The chemical problem on this flavodoxin is a mixed surface: tryptophans lie among loops rich in serine, glycine and other polar residues. A binder has to cover greasy rings while replacing the hydrogen bonds that the neighbouring groups would otherwise make with water.

The target, from Lactobacillaceae: MKFAIAYFSETGTTKQAAERLGQVLKVTPLAIEATVPYTNADLNWQNDNSRANREQSGQATPPTAKPLTLPDFNVLFLGYPTWWGVPPMVIHDFLAHQTLAGKVVVPFATSGSSSPERGEAIIKQLLPKSDVKPAKRVNNFSIAQLKAWVQQLGY

The starting 66-residue minibinder: MSQQMDFTFTSRGRERRAVVERDRARGYSLSIDGRSMPRTYRSFSAFLRAAAREFRKYGAPFPPDA

Structure prediction before any mutation:
């Protein structure tokens, strides 16, 4: 099995999970980056008009991701924070520019309280020709916990 | 027109469904497992405080992912 890890992270919580997963899979995680970086004001969830709130509610033009070339892989682990119960809109653009037909995609998410179920459903809709595995909420997972999860997937 | 944010969250091992609705005419509202808060709110900040109070009953933060 050839693994790749791609993740989006603005506050570092998802990045930490991706780095630990990289130790388990022996793969360097690659960061998904928005073409226009998010500022602290953009991430102000208390402001209904912040960029992130407008993006997730459909009131803003969807963001784009910087081009990212993944290494050769059969299985992509895709990491993101959960924004209002779903992936950040930048994940939509990232996935639209990857060749994922016939690949396995394994979502992992971080969240304050949201479960990963809605994000999994969205990714399945975006990637109808991929084998999208059950998404996992991985907040504060240790390397041992990530290893156990990877083993449950059959890897 | 109204806009919805519909998500699930875990409270004490149980999966629950929350719907936040923004309605031009009625303001902001929250329901959890189909049970609405008794008020709607015109102010987003007032809504956030009320919704956070409601989510504390479930031991969960609101906004759910901030």
């Amino acid at each position: 099995m050839k693994f790749a890890i791609a993740y989006f992270s603005e506050t570092g919580t998802t990045k930490q999970a991706a780095e630990r997963l990289g130790q388990v899979l022996k793969v360097t995680p690659l960061a998904i980056e928005a073409t226009v970086p998010y500022t602290n004001a953009d991430l102000n969830w208390q402001n209904d008009n912040s960029r992130a709130n407008r993006e997730q509610s459909g009131q803003a033009t969807p963001p784009t991701a910087k081009p990212l070339t993944l290494p050769d892989f059969n299985v992509l682990f895709l990491g993101y924070p959960t924004w209002w119960g779903v992936p950040p809109m930048v994940i939509h653009d990232f996935l639209a520019h990857q060749t994922l037909a016939g690949k396995v995609v394994v979502p992992f998410a971080t969240s304050g309280s949201s479960s990963p179920e809605r994000g999994e459903a969205i990714i399945k809709q975006l990637l109808p020709k991929s084998d999208v595995k059950p998404a996992k909420r991985v907040n504060n997972f240790s390397i041992a916990q990530l290893k156990a999860w990877v083993q449950q997937l059959g890897y | 027109m109204s806009q919805q944010m519909d998500f699930t969250f875990t409270s004490r091992g149980r999966e629950r469904r929350a719907v936040v609705e923004r309605d031009r005419a009625r303001g902001y509202s929250l329901s959890i497992d189909g049970r609405s808060m008794p008020r709607t709110y015109r102010s987003f900040s007032a809504f956030l405080r009320a919704a956070a109070r409601e989510f504390r009953k479930y031991g969960a933060p609101f906004p759910p992912d901030a």

Every structure and outcome here is a model prediction, not an experimental result. Each step mutates the parent, meaning the best design so far.

## Step 1: F7Y/F44W/A66P

These mutations alter two aromatics and the last residue of a binder with no reliable placement on the target. Relative to the parent, they leave the predicted association about the same. There is still no dependable pose to interpret, and the parent stays.

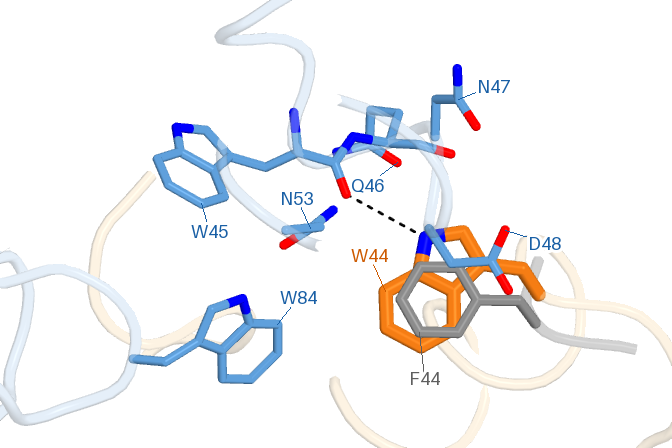
F44W near target W45, Q46, N47, D48 and W84, with the old side chain gray, the new one orange and target residues blue. Each close-up shows one of several predicted models, with close polar atoms joined by dashes; the text goes by what most predictions agree on, which may be fewer bonds.

## Step 2: Q3R/T10V/P61T

Positions 3 and 10 lie in the first strand and 61 in the tail, none with established contacts. Judged against the parent, the trio confers greatly improved predicted binding and is carried forward.

A defined pose appears. V10 pairs backbone to backbone with target S113, T61 rests on G112 and makes a backbone hydrogen bond to S113, and R3 grazes S57. Holding that loop from both strand and tail may settle the binder, though no single mutation can take the credit.

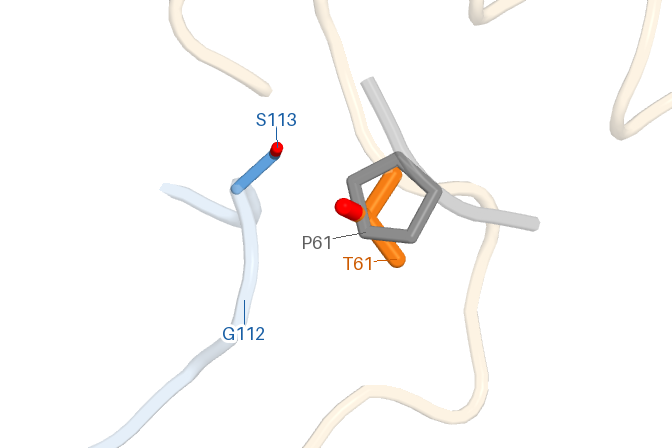
P61T beside target G112 and S113.

## Step 3: Y28W/P63S/D65G/A66N

Y28 packs against and hydrogen-bonds to target D48. In the tail, P63 lies on W84, D65 brushes T82 and G112, and A66 meets T110 and S111. The variant is predicted to bind more strongly and becomes the parent.

N66 hydrogen-bonds to the S111 backbone, while G65 skims W45, T82 and W83. W28 keeps only the packing, S63 has no lasting contact, and binder R22 loses its salt bridge to D48. A better-fitting tail may outweigh those losses.

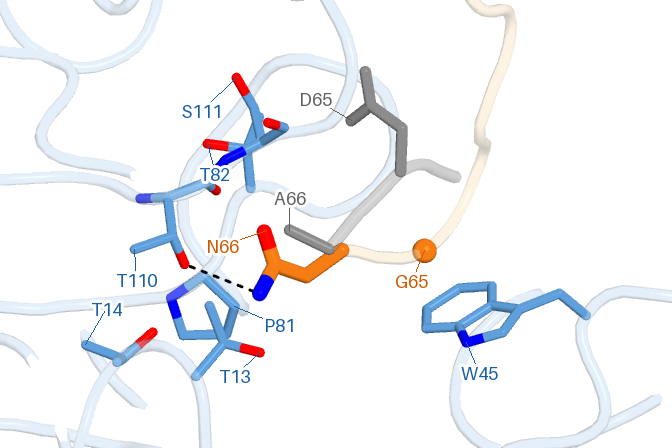
A66N and D65G among target W45, T82, T110 and S111.

## Step 4: S2Y/V20F/F44R

S2 has no regular partner, V20 touches target W84, and helix residue F44 lies against Q46, N47, D48 and W84. The short version: likely much worse binding. No reliable pose survives. Crowding at 20 or a charge replacing the ring at 44 could each spoil the fit around W84.

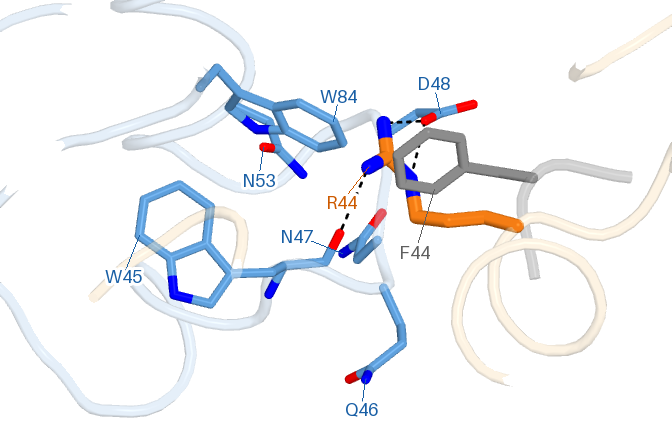
F44R near target Q46, N47, D48 and W84.

## Step 5: V10T/P64F

V10 lightly contacts target S113 and S115 in this model. P64 sits against W45 and W84 and shares a backbone hydrogen bond with W84. The variant's predicted grip loosens sharply, and its placement becomes uncertain. Phenylalanine gives up proline's compact rigidity, but restoring the starting threonine at 10 could also be responsible.

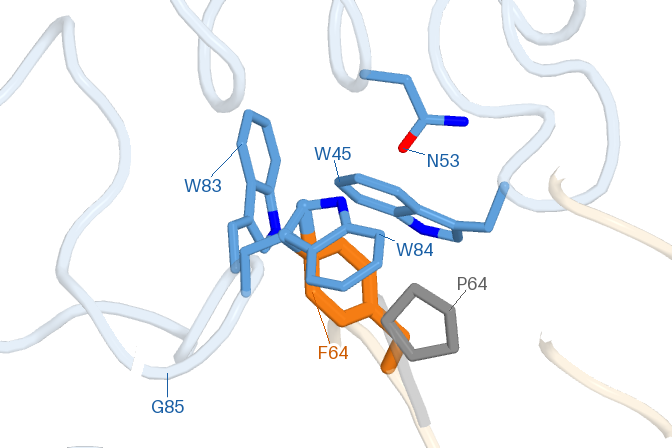
P64F beside target W45, W83 and W84.

## Step 6: R22Y/F44R/L48S

R22 grazes target D48, F44 spans Q46 to D48 and W84, and binder L48 leans on Q46. These mutations greatly weaken predicted binding.

The pose shifts: R44 meets S57 and W84, S48 only skims Q46 and W84, and Y22 finds no partner. F7 moves from W84 and G85 to S113 and S114. Losing the helix's hydrophobic face probably unseats the binder.

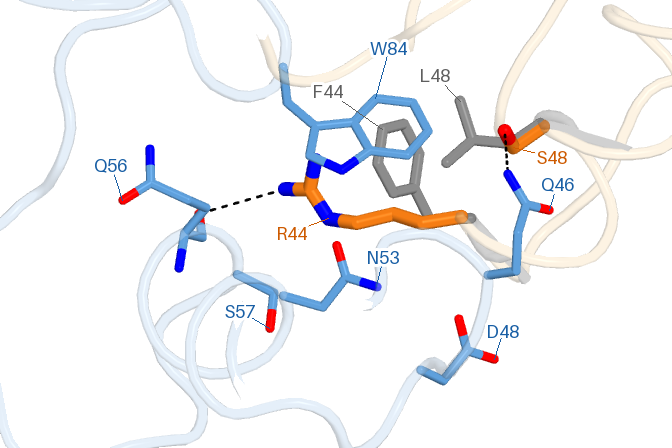
F44R and L48S near target Q46, D48, S57 and W84, with the old binder laid onto the new pose.

## Step 7: M5I/P64L

M5 in the first strand touches target W84, as does P64, which also meets W45. Relative to the parent, the pair weakens the predicted association substantially, leaving no trustworthy pose. Both replacements are hydrophobic, which suggests that shape matters here as well as greasiness.

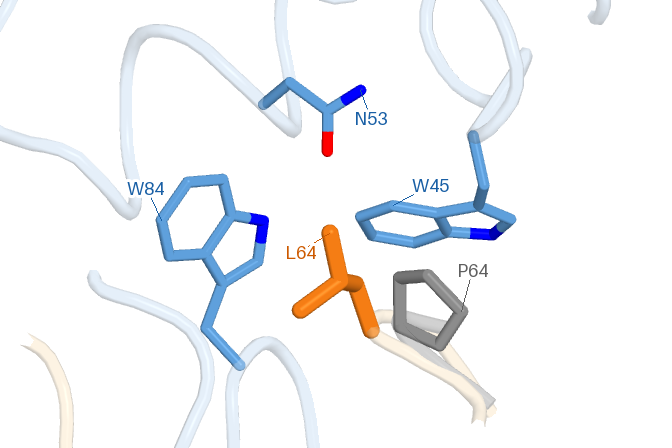
P64L near target W45, N53 and W84.

## Step 8: M5Q/E15K/W28F/S45F

M5 touches target W84, W28 touches D48, and binder S45 grazes Q46. E15 hydrogen-bonds to S115 but sits near the like-charged E117. Judged against the parent, the set confers much poorer predicted binding.

K15 gains a salt bridge to E117 in place of the S115 bond. The other three keep their partners, while F7 loses W84. The contacts do not fully explain the drop, but an attractive charge pair clearly guarantees nothing.

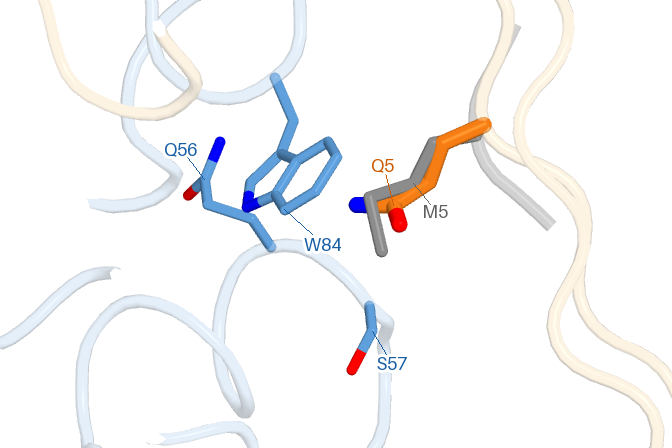
M5Q beside target Q56, S57 and W84.

## Step 9: D23T/S36P/Y58R

These strand, loop and helix positions have no persistent target contact. The variant is predicted to bind more strongly and is kept.

The new residues also stay off the target, yet R3 gains a hydrogen bond to the D48 backbone and M5 reaches S57. The effect is presumably indirect, perhaps through the binder's own fold.

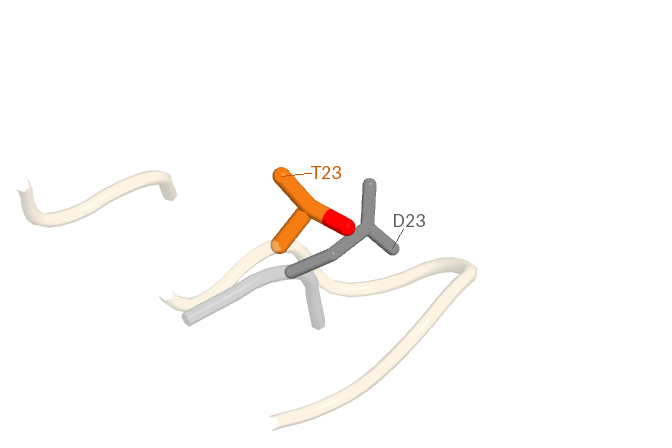
D23T, with no target residue close enough to draw.

## Step 10: A60L/F62H/P64G

In the tail, A60 grazes target S113, F62 lies on W84, and P64 meets W45 and W84. The short version: likely far worse binding. The model cannot place this variant reliably. A more polar ring at 62 and a flexible glycine at 64 plausibly undo the tryptophan packing.

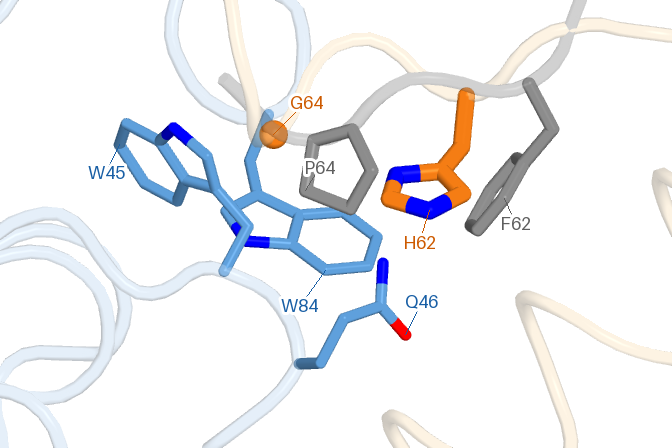
P64G and F62H near target W45, Q46 and W84.

## Step 11: Q4R/A52E

Neither Q4 in the first strand nor A52 in the helix has a regular target partner. The predicted grip tightens, making this the parent. R4 and E52 have no steady partners either, so the contacts leave the gain unexplained.

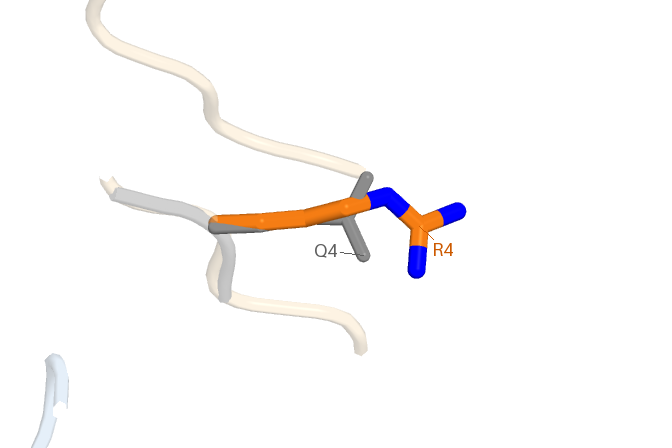
Q4R, with no target residue within drawing range.

## Step 12: F9S/V10R/T61E/N66G

F9 packs against target S113, and V10 and T61 make backbone hydrogen bonds to it. N66 now pairs with the T82 and G112 backbones and touches S111. These mutations severely weaken predicted binding, and the pose becomes unreliable. Backbone bonds depend on side chains to position them, and this set probably disturbs several supports at once.

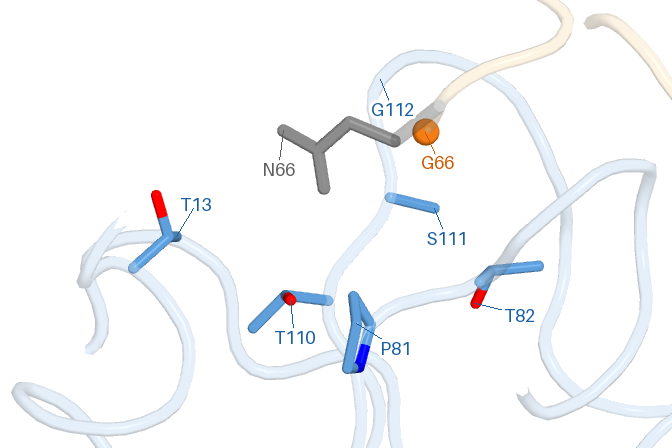
N66G among target T82, T110, S111 and G112.

## Step 13: F7H/F62A/N66Q

F7 covers target W84 and G85, F62 also touches W84, and N66 holds the tail against T82, S111 and G112. Relative to the parent, the predicted association is far weaker, with no dependable pose. Removing both phenylalanines likely strips cover from W84, and the longer glutamine may fit poorly.

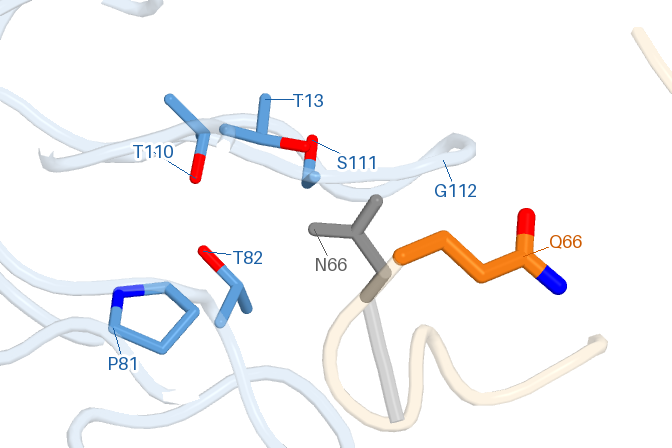
N66Q among target T82, T110, S111 and G112.

## Step 14: V19Y/P64I/G65D

V19 has no lasting target contact, P64 lies against W45 and W84, and G65 skims W45, T82 and W83. Judged against the parent, these confer sharply diminished predicted binding, without a settled pose. D65 was tolerated in an earlier parent, so suspicion falls more on losing the proline.

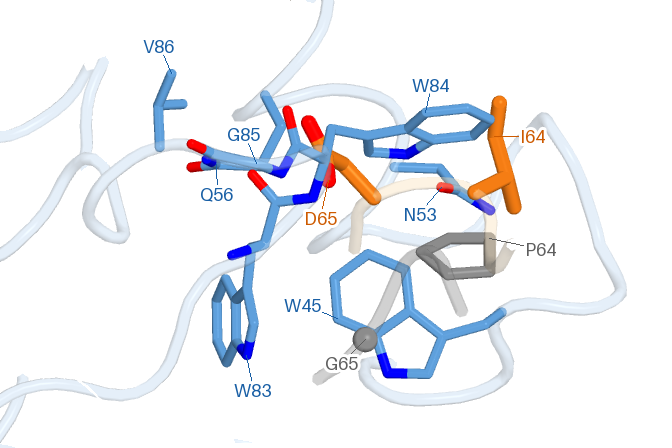
G65D and P64I near target W45, W83 and W84, with the variant laid onto the earlier design's pose.

## Step 15: F44A/P64W/G65L

F44 and P64 both contact target W84, and G65 lies near W45, T82 and W83. The variant is predicted to bind far less strongly and cannot be placed reliably. Alanine probably leaves a gap while the bulky tail crowds the tryptophans.

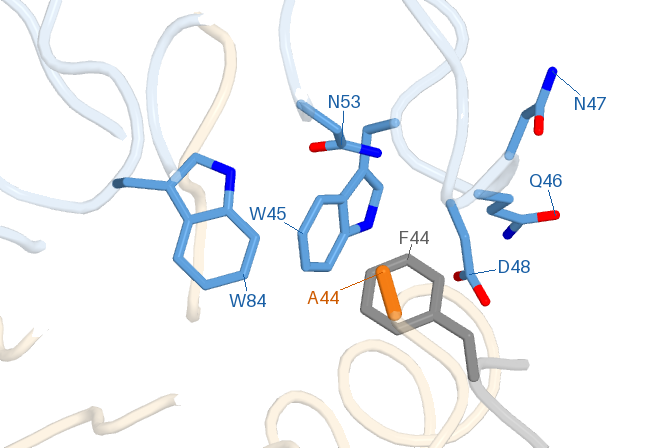
F44A near target Q46, N47, D48 and W84.

## Step 16: M5Y/F7M/F9V

Along the first strand, M5 touches target S57 and W84, F7 covers W84 and G85, and F9 meets S113. The short version: likely better binding, so all three carry forward.

Y5 keeps those partners, adds Q56 and hydrogen-bonds to the N53 backbone. M7 and V9 preserve their predecessors' contacts. T8 trades a hydrogen bond to S115 for one to E117, and E15 no longer sits close to that acid. Tyrosine's ring and hydroxyl plausibly suit this mixed patch, although the smaller neighbours may contribute.

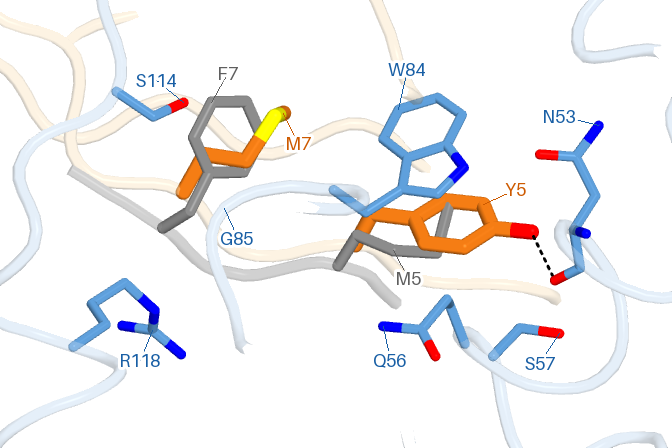
M5Y and F7M near target N53, Q56, S57, W84 and G85.

## Step 17: Y5I/V9F/T61P

Y5 links target N53, Q56, S57 and W84, V9 touches S113, and T61 contacts G112 and S113. The predicted grip loosens greatly.

I5 retains only W84, whereas F9 and P61 keep their positions' contacts. R3 loses its hydrogen bond to N49, T8 loses its bond to E117, and E15 again approaches E117. Isoleucine's short reach is a reasonable suspect, though it is not tested alone.

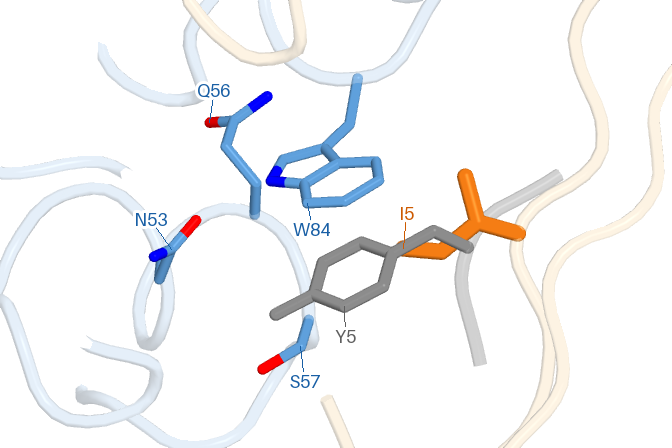
Y5I beside target N53, Q56, S57 and W84.

## What this target wants

The best design comes from step 16 and combines the mutations of steps 2, 3, 9, 11 and 16. Its predicted binding is far better than the start's, with a confidently modelled interface.

Its sequence: MSRRYDMTVVSRGRERRAVVERTRARGWSLSIDGRPMPRTYRSFSAFLRAAEREFRKRGATFSPGN

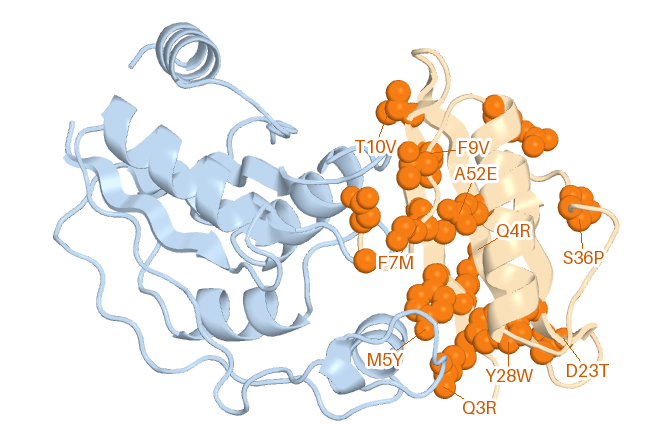
The final complex, with the target pale blue, the binder pale orange and side chains that differ from the start as orange spheres.

The predictions favor surrounding target W84 with hydrophobic side chains, here binder Y5, M7, V20, F44, F62 and P64. Position 5 appears to suit a ring with a polar tip that reaches target N53, while 7 and 9 need not be aromatic. Binder F44, L48 and W28 cover the target's Q46 to D48 loop, and R3 hydrogen-bonds at D48 and N49.

The polar edge appears to want backbone pairing supported by compact side chains: binder T8 with target S115, V10 and T61 with S113, and N66 with T82.

Avoid replacing P64 or F44, putting charges at 10 and 61, or enlarging G65. Every variant that replaces P64 loses its pose, and every one that puts arginine or alanine at 44 is predicted to bind far worse. These mutations always come in groups, so the pattern is stronger evidence than any one assignment of blame.